Scientist: The target is a CoA-binding domain-containing protein from Brettanomyces.

Target sequence: MSAIKQFFSDKTHYFVVGASTQPEKYGNKVLKWYIDHELPVTPVNPNAETKIYGLPVLESLAEALKRHFDKDHPKISVSFVTPPKVSLREIQMVADISALTEIQSLWFQPGSCDDDVINFCECFGFSKEKGNLIDGECILVEGEEGLMK

Starting minibinder: MSIVREFRREVKRLVRKVKRNPNKENIDELEELLEELIKKVAEDDDIDDYMDNVVEAMRELKEVLQ

Here is the predicted structure of the unmutated complex.
Amino acid sequence: MSAIKQFFSDKTHYFVVGASTQPEKYGNKVLKWYIDHELPVTPVNPNAETKIYGLPVLESLAEALKRHFDKDHPKISVSFVTPPKVSLREIQMVADISALTEIQSLWFQPGSCDDDVINFCECFGFSKEKGNLIDGECILVEGEEGLMK
Amino acid sequence: MSIVREFRREVKRLVRKVKRNPNKENIDELEELLEELIKKVAEDDDIDDYMDNVVEAMRELKEVLQ
């Protein structure tokens, strides 16, 4: 199964780290893509307003993962639309609360990771080879194919 | 900025070149530009400035390599 199809497995909740209220920003376009395809998504941005497209915005991915953890929670897949240093900081915050195991898949939109991000993720079992880390692909280009059964 | 405009111009040129003649040399050239663009996005923290160029290049490559 391709990494992109694994990202969109059944009963998955999605997060967009770097979501934006401004339609010209790619964080807005990526968030809107999820909404347009009726996928359950939560925007994450430490500096954004309280809602985007009527969705409550969370300050960090770590904060999002603290809120609603129980035994029947959905799988979690995360899209990053952030500079690599911001992507790394967000993932480190999740690692600091020992919650990286709650994440099924990480998708870094083009330019959202670098070697430091990849190396850190690999320490925690996320890699292209395992199919749970995606870089070099854009959800606006490849996402619909990933939704096809 | 002139660098962003230069990349935009080059993306347009190479996309048209691949559309007209999708041979290996032209596809490789567009792929190389795409790699350079992604590196620029990561290095310059200017994800929005370059993303239209990145998406356009990726779409053409997907279409040609299908």

Every structure and outcome here is computed by prediction, with nothing measured in a lab.

What do V41I and L65R do to the binder in the first round?

Colleague: Computed binding goes up, and this becomes the incumbent, the design to beat. I41 rests against the target's G111, as valine did, while position 65 has no lasting contact before or after. The contacts don't explain the gain, and neither change can be credited alone.

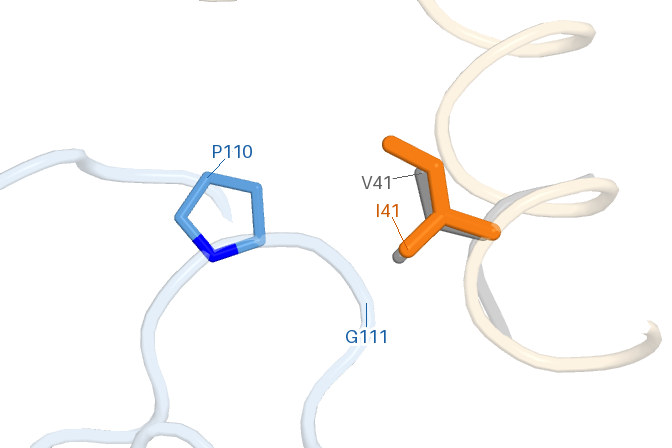
V41I beside the target's P110 and G111, with the old side chain gray, the new one orange and target residues blue. The close-ups each come from a single predicted structure, whose polar contacts are dashed; the discussion ignores those that don't recur across predictions.

Scientist: What about adding L34A, D52P and V55E?

Colleague: Computed binding rises, and all three stay. In helix 3, P52 trades aspartate's salt bridge with the target's K29 for packing against its Y26. V55 only grazed the target, whereas E55 hydrogen-bonds to that same tyrosine. Position 34 remains out of contact. Engaging both the ring and a polar group of the tyrosine may be what helps.

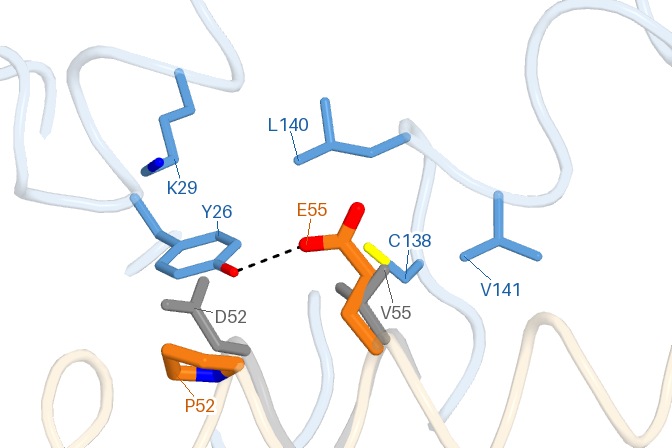
V55E and D52P with the target's Y26, K29, C138, L140 and V141.

Scientist: Next come I47M and E55M.

Colleague: Computed binding goes down, so the incumbent holds. M47 keeps the target's V81 but swaps T82 for Y26. M55 lies against the target's C138, L140 and V141 and gives up the hydrogen bond to Y26. The binder's P52, R59 and K62 also lose contacts, so the new greasy packing seems a poor trade.

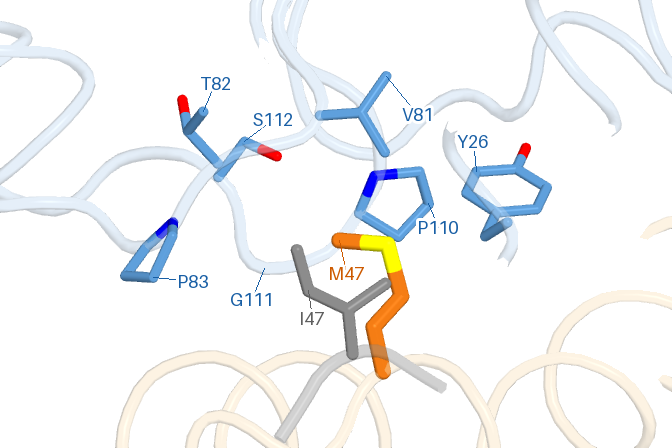
I47M near the target's Y26, V81 and T82.

Scientist: And K62Q by itself?

Colleague: It lowers computed binding and is dropped. Glutamine keeps lysine's packing and backbone hydrogen bond at the target's V141, but being neutral, it cannot form the salt bridges to E142 and E145. That acidic patch appears to want a positive charge.

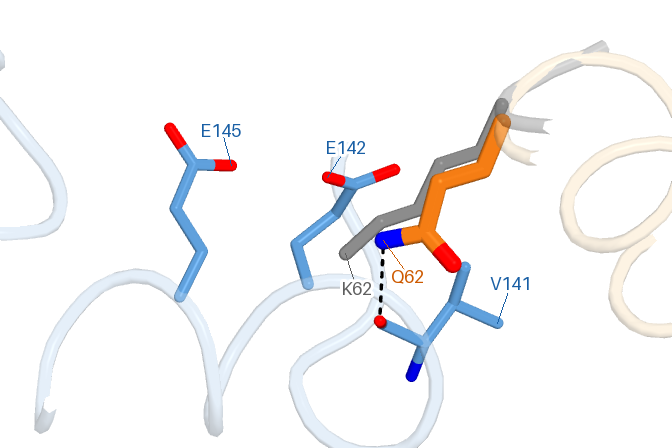
K62Q facing the target's V141, E142 and E145.

Scientist: How does E55Q fare?

Colleague: Computed binding falls, and E55 stays. Glutamine is nearly the same shape, yet it settles against the target's C138 and V141 with no hydrogen bond to Y26, and the binder's P52 slips off that ring. A charged carboxylate is probably the better acceptor for the tyrosine's hydroxyl.

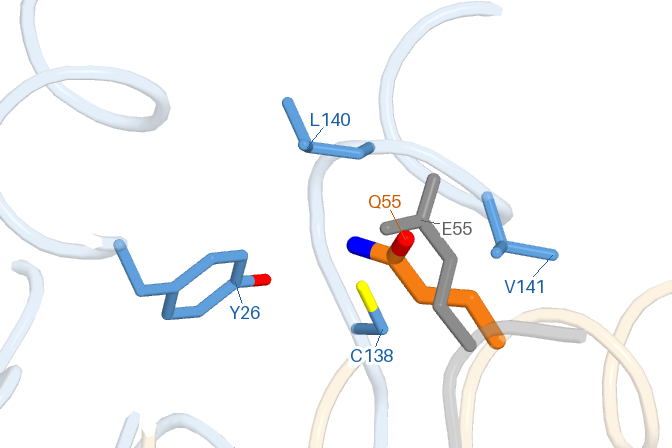
E55Q among the target's Y26, C138, L140 and V141.

Scientist: Suppose the changes are I38S, V54S and R59K.

Colleague: Computed binding drops sharply, and the set is discarded. The binder can't be placed reliably, so there are no new contacts to read. In the incumbent, I38 and V54 press on the target's P110, and R59 hydrogen-bonds to its L140 backbone. Small, polar serines would cover a proline ring poorly, though R59K may share the blame.

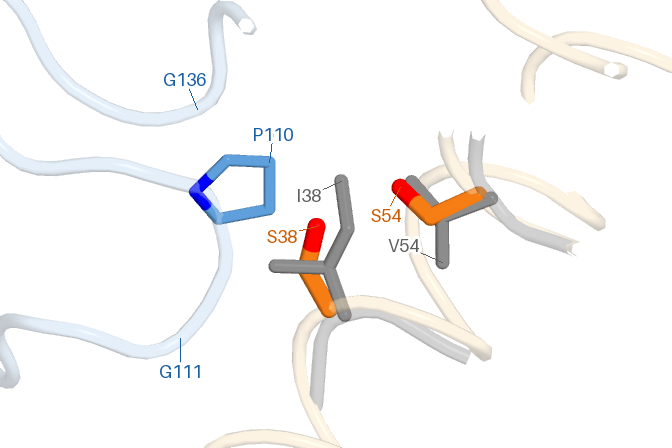
I38S and V54S around the target's P110, G111 and G136.

Scientist: What happens with D48P and E55P?

Colleague: Computed binding goes far down, again with no dependable placement, and neither is kept. D48 was hydrogen-bonded to the backbone of the target's Y26, and E55 to that residue too. Proline side chains can do neither job, and more prolines may distort helix 3.

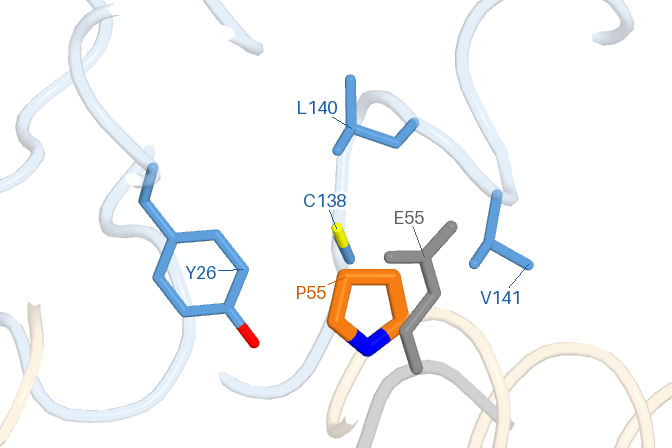
E55P with the target's Y26, C138, L140 and V141.

Scientist: The next round combines I47M, E55L and K62A.

Colleague: The incumbent stands, because computed binding falls a long way. M47 again shifts from the target's T82 to Y26. L55 touches Y26 and C138 without a hydrogen bond, and A62 is too short and uncharged to pair with E142 and E145. The binder's M58 gains some packing, which apparently cannot replace those polar links.

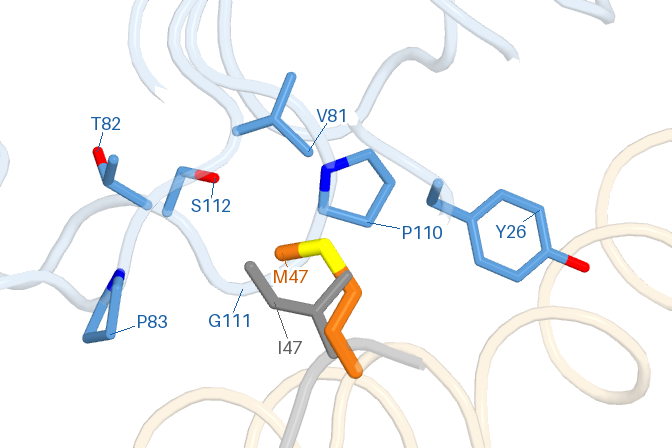
I47M beside the target's Y26, V81, T82 and P83.

Scientist: What of D48E with R59F?

Colleague: Computed binding is much lower, so both go. E48 preserves aspartate's contacts with the target's K25 and Y26. F59 still leans on the target's V141, but its ring cannot donate arginine's hydrogen bond to the L140 backbone. That is the visible loss, although the pair isn't separated.

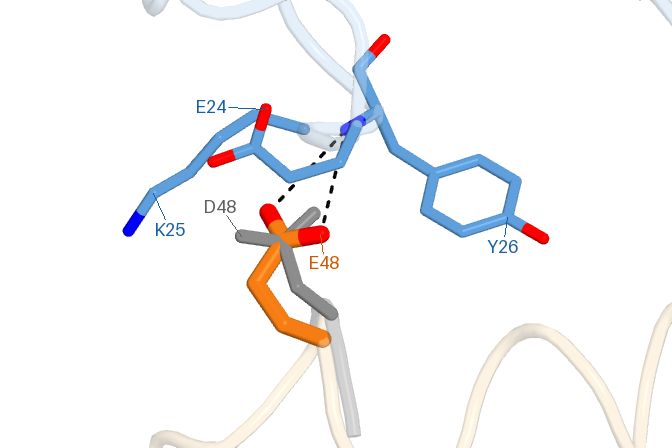
D48E next to the target's E24, K25 and Y26.

Scientist: And D45V, I47Y and M51Y together?

Colleague: Computed binding plunges, no trustworthy arrangement emerges, and they are set aside. In the incumbent, the loop residue D45 touches the target's P83, I47 sits on V81 and T82, and M51 nestles among Y26, P110 and C138. Bulky, rigid tyrosines may simply not fit there.

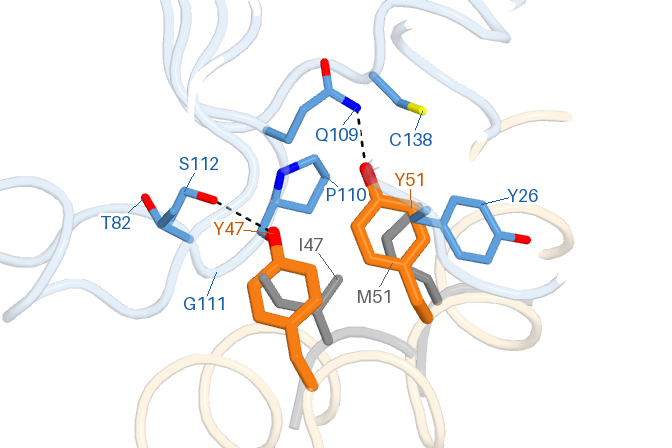
I47Y and M51Y near the target's Y26, T82, P110 and C138.

Scientist: How about D45G and M58Q?

Colleague: Computed binding goes up, making a new incumbent. M58 packed against the target's P110 and V141. Q58 keeps V141 and hydrogen-bonds to the backbone of G136 and C138, a sensible use of an amide beside a loop. G45 hardly reaches the target's P83, and the binder's K62 loses its backbone hydrogen bond. Glutamine offers the clearer explanation, but glycine could also ease the binder's turn.

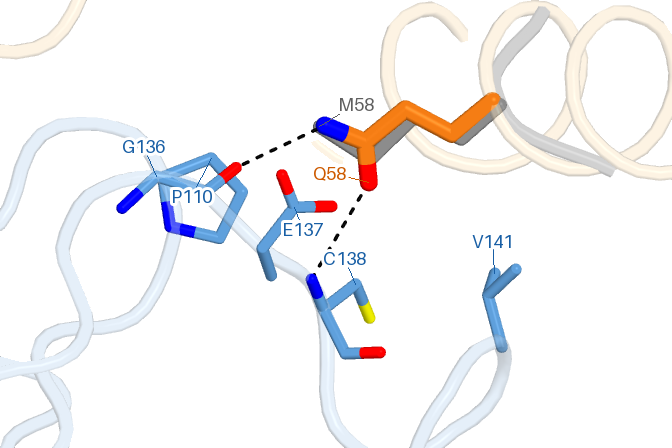
M58Q with the target's P110, G136, C138 and V141.

Scientist: Then I38H and A42V, both in helix 2?

Colleague: They bring computed binding down and aren't retained. H38 stays on the target's P110 and adds a hydrogen bond to the G111 backbone, while V42 meets G111 as alanine did. The contacts don't account for the decline, and an extra hydrogen bond is evidently no guarantee.

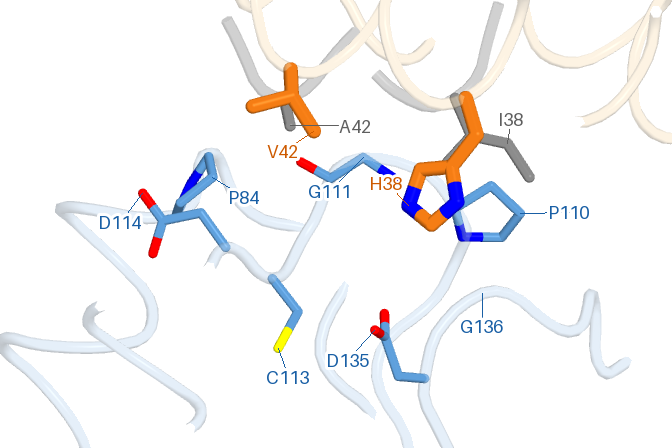
I38H and A42V near the target's P84, P110 and G111.

Scientist: What do I38P and M51W give?

Colleague: A large fall in computed binding, leaving the incumbent in place. P38 still touches the target's P110, though proline may strain helix 2. W51 keeps the target's Y26 but leaves P110 and C138 for K29 and L140. The binder's P52 and E55 both lose hold of the tyrosine, which suggests that tryptophan crowds the site.

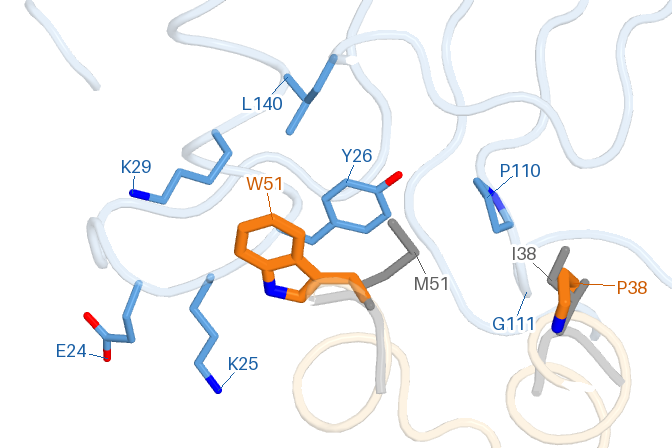
M51W and I38P with the target's Y26, K29, P110 and L140.

Scientist: And P52V alone?

Colleague: Computed binding goes down, so proline remains. Valine scarcely brushes the target's Y26, and a salt bridge gained between the binder's D48 and the target's K25 doesn't compensate. Proline rings often sit well against aromatic rings, which may be the advantage here.

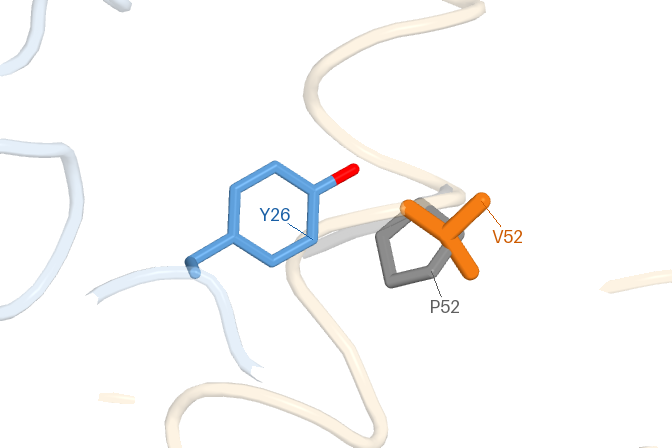
P52V beside the target's Y26.

Scientist: What does Q58Y do?

Colleague: It sends computed binding steeply down and is rejected. Tyrosine spreads across the target's P110, G136, E137, C138 and V141 and keeps the backbone hydrogen bond to G136, but loses the one to C138. Glutamine's slim amide seems to fit this loop better than a broad ring.

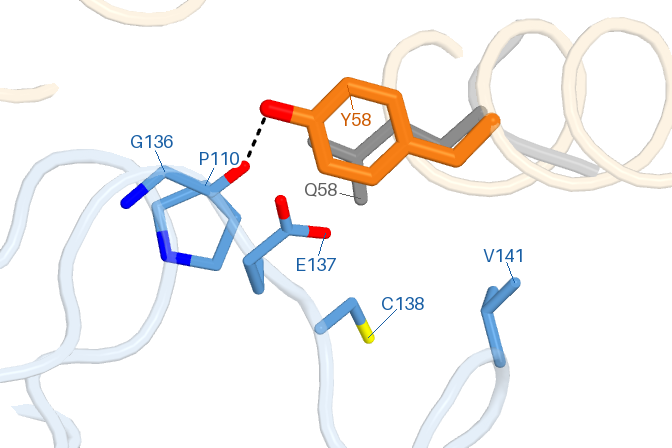
Q58Y against the target's P110, G136, E137, C138 and V141.

Scientist: Now D44T, in helix 2.

Colleague: Computed binding climbs, and T44 joins the incumbent. Neither aspartate nor threonine keeps up any contact with the target, so the contacts offer no explanation. The effect could be indirect, through local charge or the shape of the helix end.

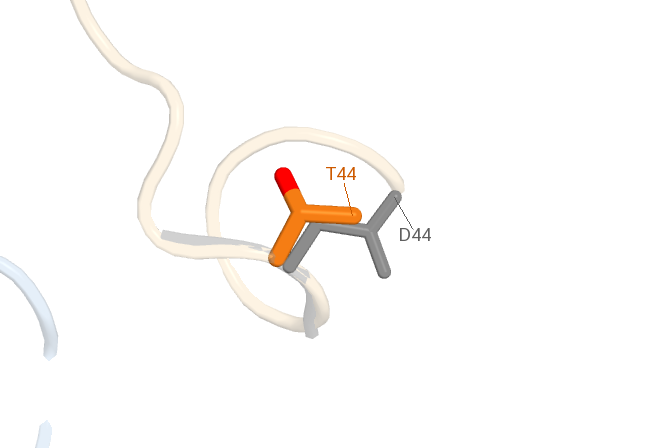
D44T, with no target residue near enough to draw.

Scientist: What follows from V54F, Q58W and R59Y?

Colleague: Computed binding sinks a great deal, and none carries forward. F54 stays on the target's P110, but the binder's I38 comes off it. W58 hydrogen-bonds to the target's E142 in place of the G136 and C138 backbone. Y59 loses the bond to L140 and only skims V141. As before, aromatics at 58 or 59 coincide with lost backbone bonds.

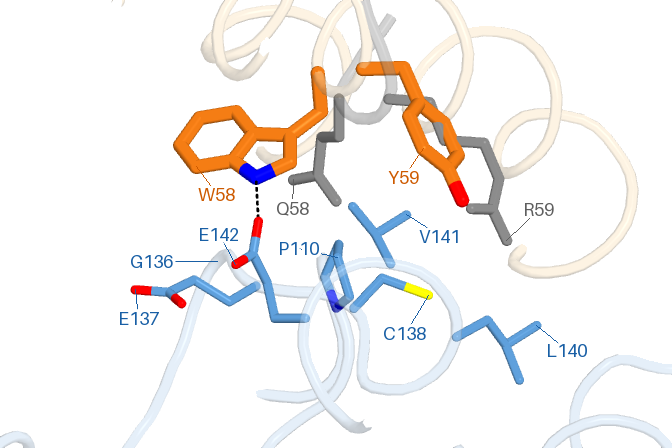
Q58W and R59Y near the target's G136, C138, L140, V141 and E142.

Scientist: And A42Q with D48F?

Colleague: Computed binding declines, so the incumbent is unchanged. Q42 keeps the target's G111, reaches P84 and hydrogen-bonds to the C113 backbone. F48 moves to the target's E24, abandoning K25 and the bond to the Y26 backbone. Losing that anchor may outweigh whatever glutamine adds.

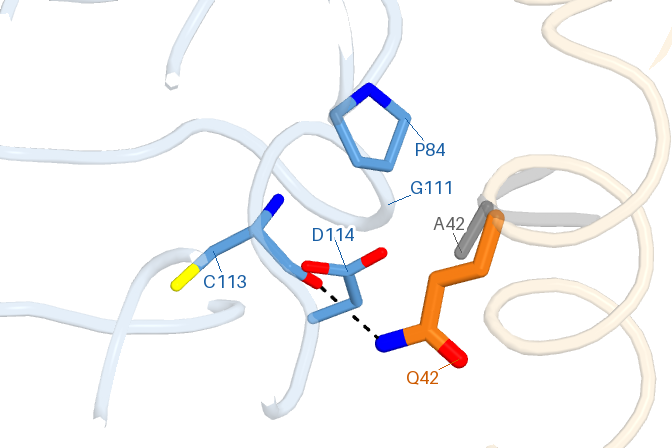
A42Q with the target's P84, G111 and C113.

Scientist: What about A42I and K62R?

Colleague: Computed binding stays about level, and the incumbent is kept. I42 touches the target's P84 as well as G111, and R62 preserves the salt bridges to E142 and E145. This fits the idea that positive charge is what counts at 62, though the two changes could offset each other.

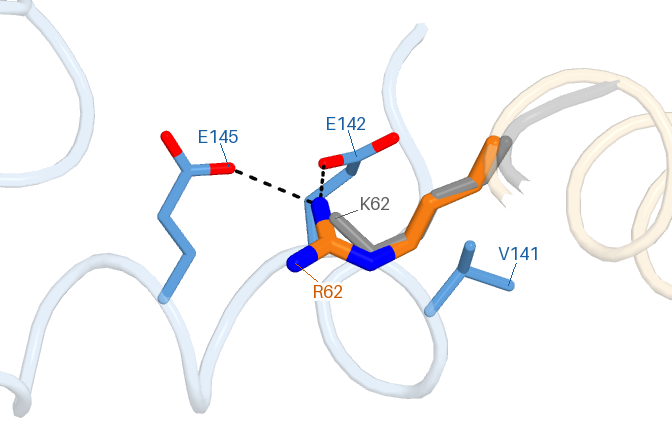
K62R facing the target's V141, E142 and E145.

Scientist: Which design comes out best overall?

Colleague: The one carrying L34A, V41I, D44T, D45G, D52P, V55E, M58Q and L65R. Its computed binding is far above the start's, and its interface is predicted with confidence.

Final sequence: MSIVREFRREVKRLVRKVKRNPNKENIDELEELAEELIKKIAETGDIDDYMPNVEEAQRELKEVRQ

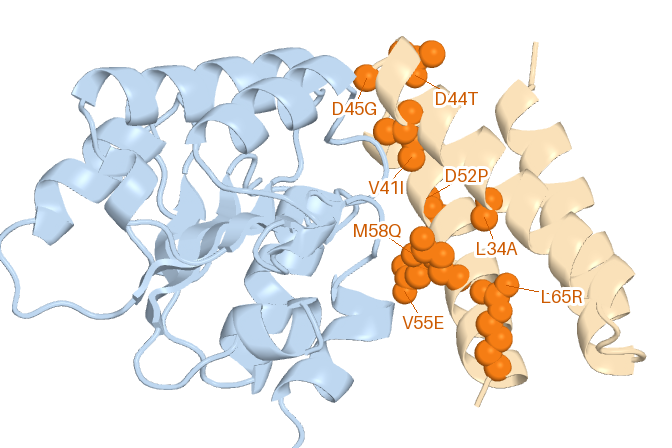
The final complex, with the target pale blue, the binder pale orange and side chains that differ from the start as orange spheres.

Scientist: So what does this target want from a binder?

Colleague: The predictions favor a nonpolar patch with well-placed polar links around it, mostly on helix 3. The binder's I38, I41, A42 and V54 cover the target's P110 and G111. I47 rests on the target's V81 and T82, and flexible M51 spans its Y26, P110 and C138.

Around the target's Y26, they favor an acid at binder position 48 for the backbone, proline at 52 for the ring and glutamate at 55 as a hydrogen-bond acceptor. Further along, the binder's Q58 bonds to the target's G136 and C138 backbone, R59 bonds to its L140 backbone, and a positive side chain at 62 pairs with its E142 and E145. Threonine is preferred to aspartate at binder position 44, for reasons the contacts don't show.

Single changes argue against glutamine at 55 or 62, valine at 52 and tyrosine at 58. Combined changes warn, less directly, against aromatics at 47, 48, 51, 54 and 59, serines over the target's P110, greasy side chains at 55 and further prolines in the helices. Touching more of the target is not enough to raise computed binding, especially when it costs one of those polar links.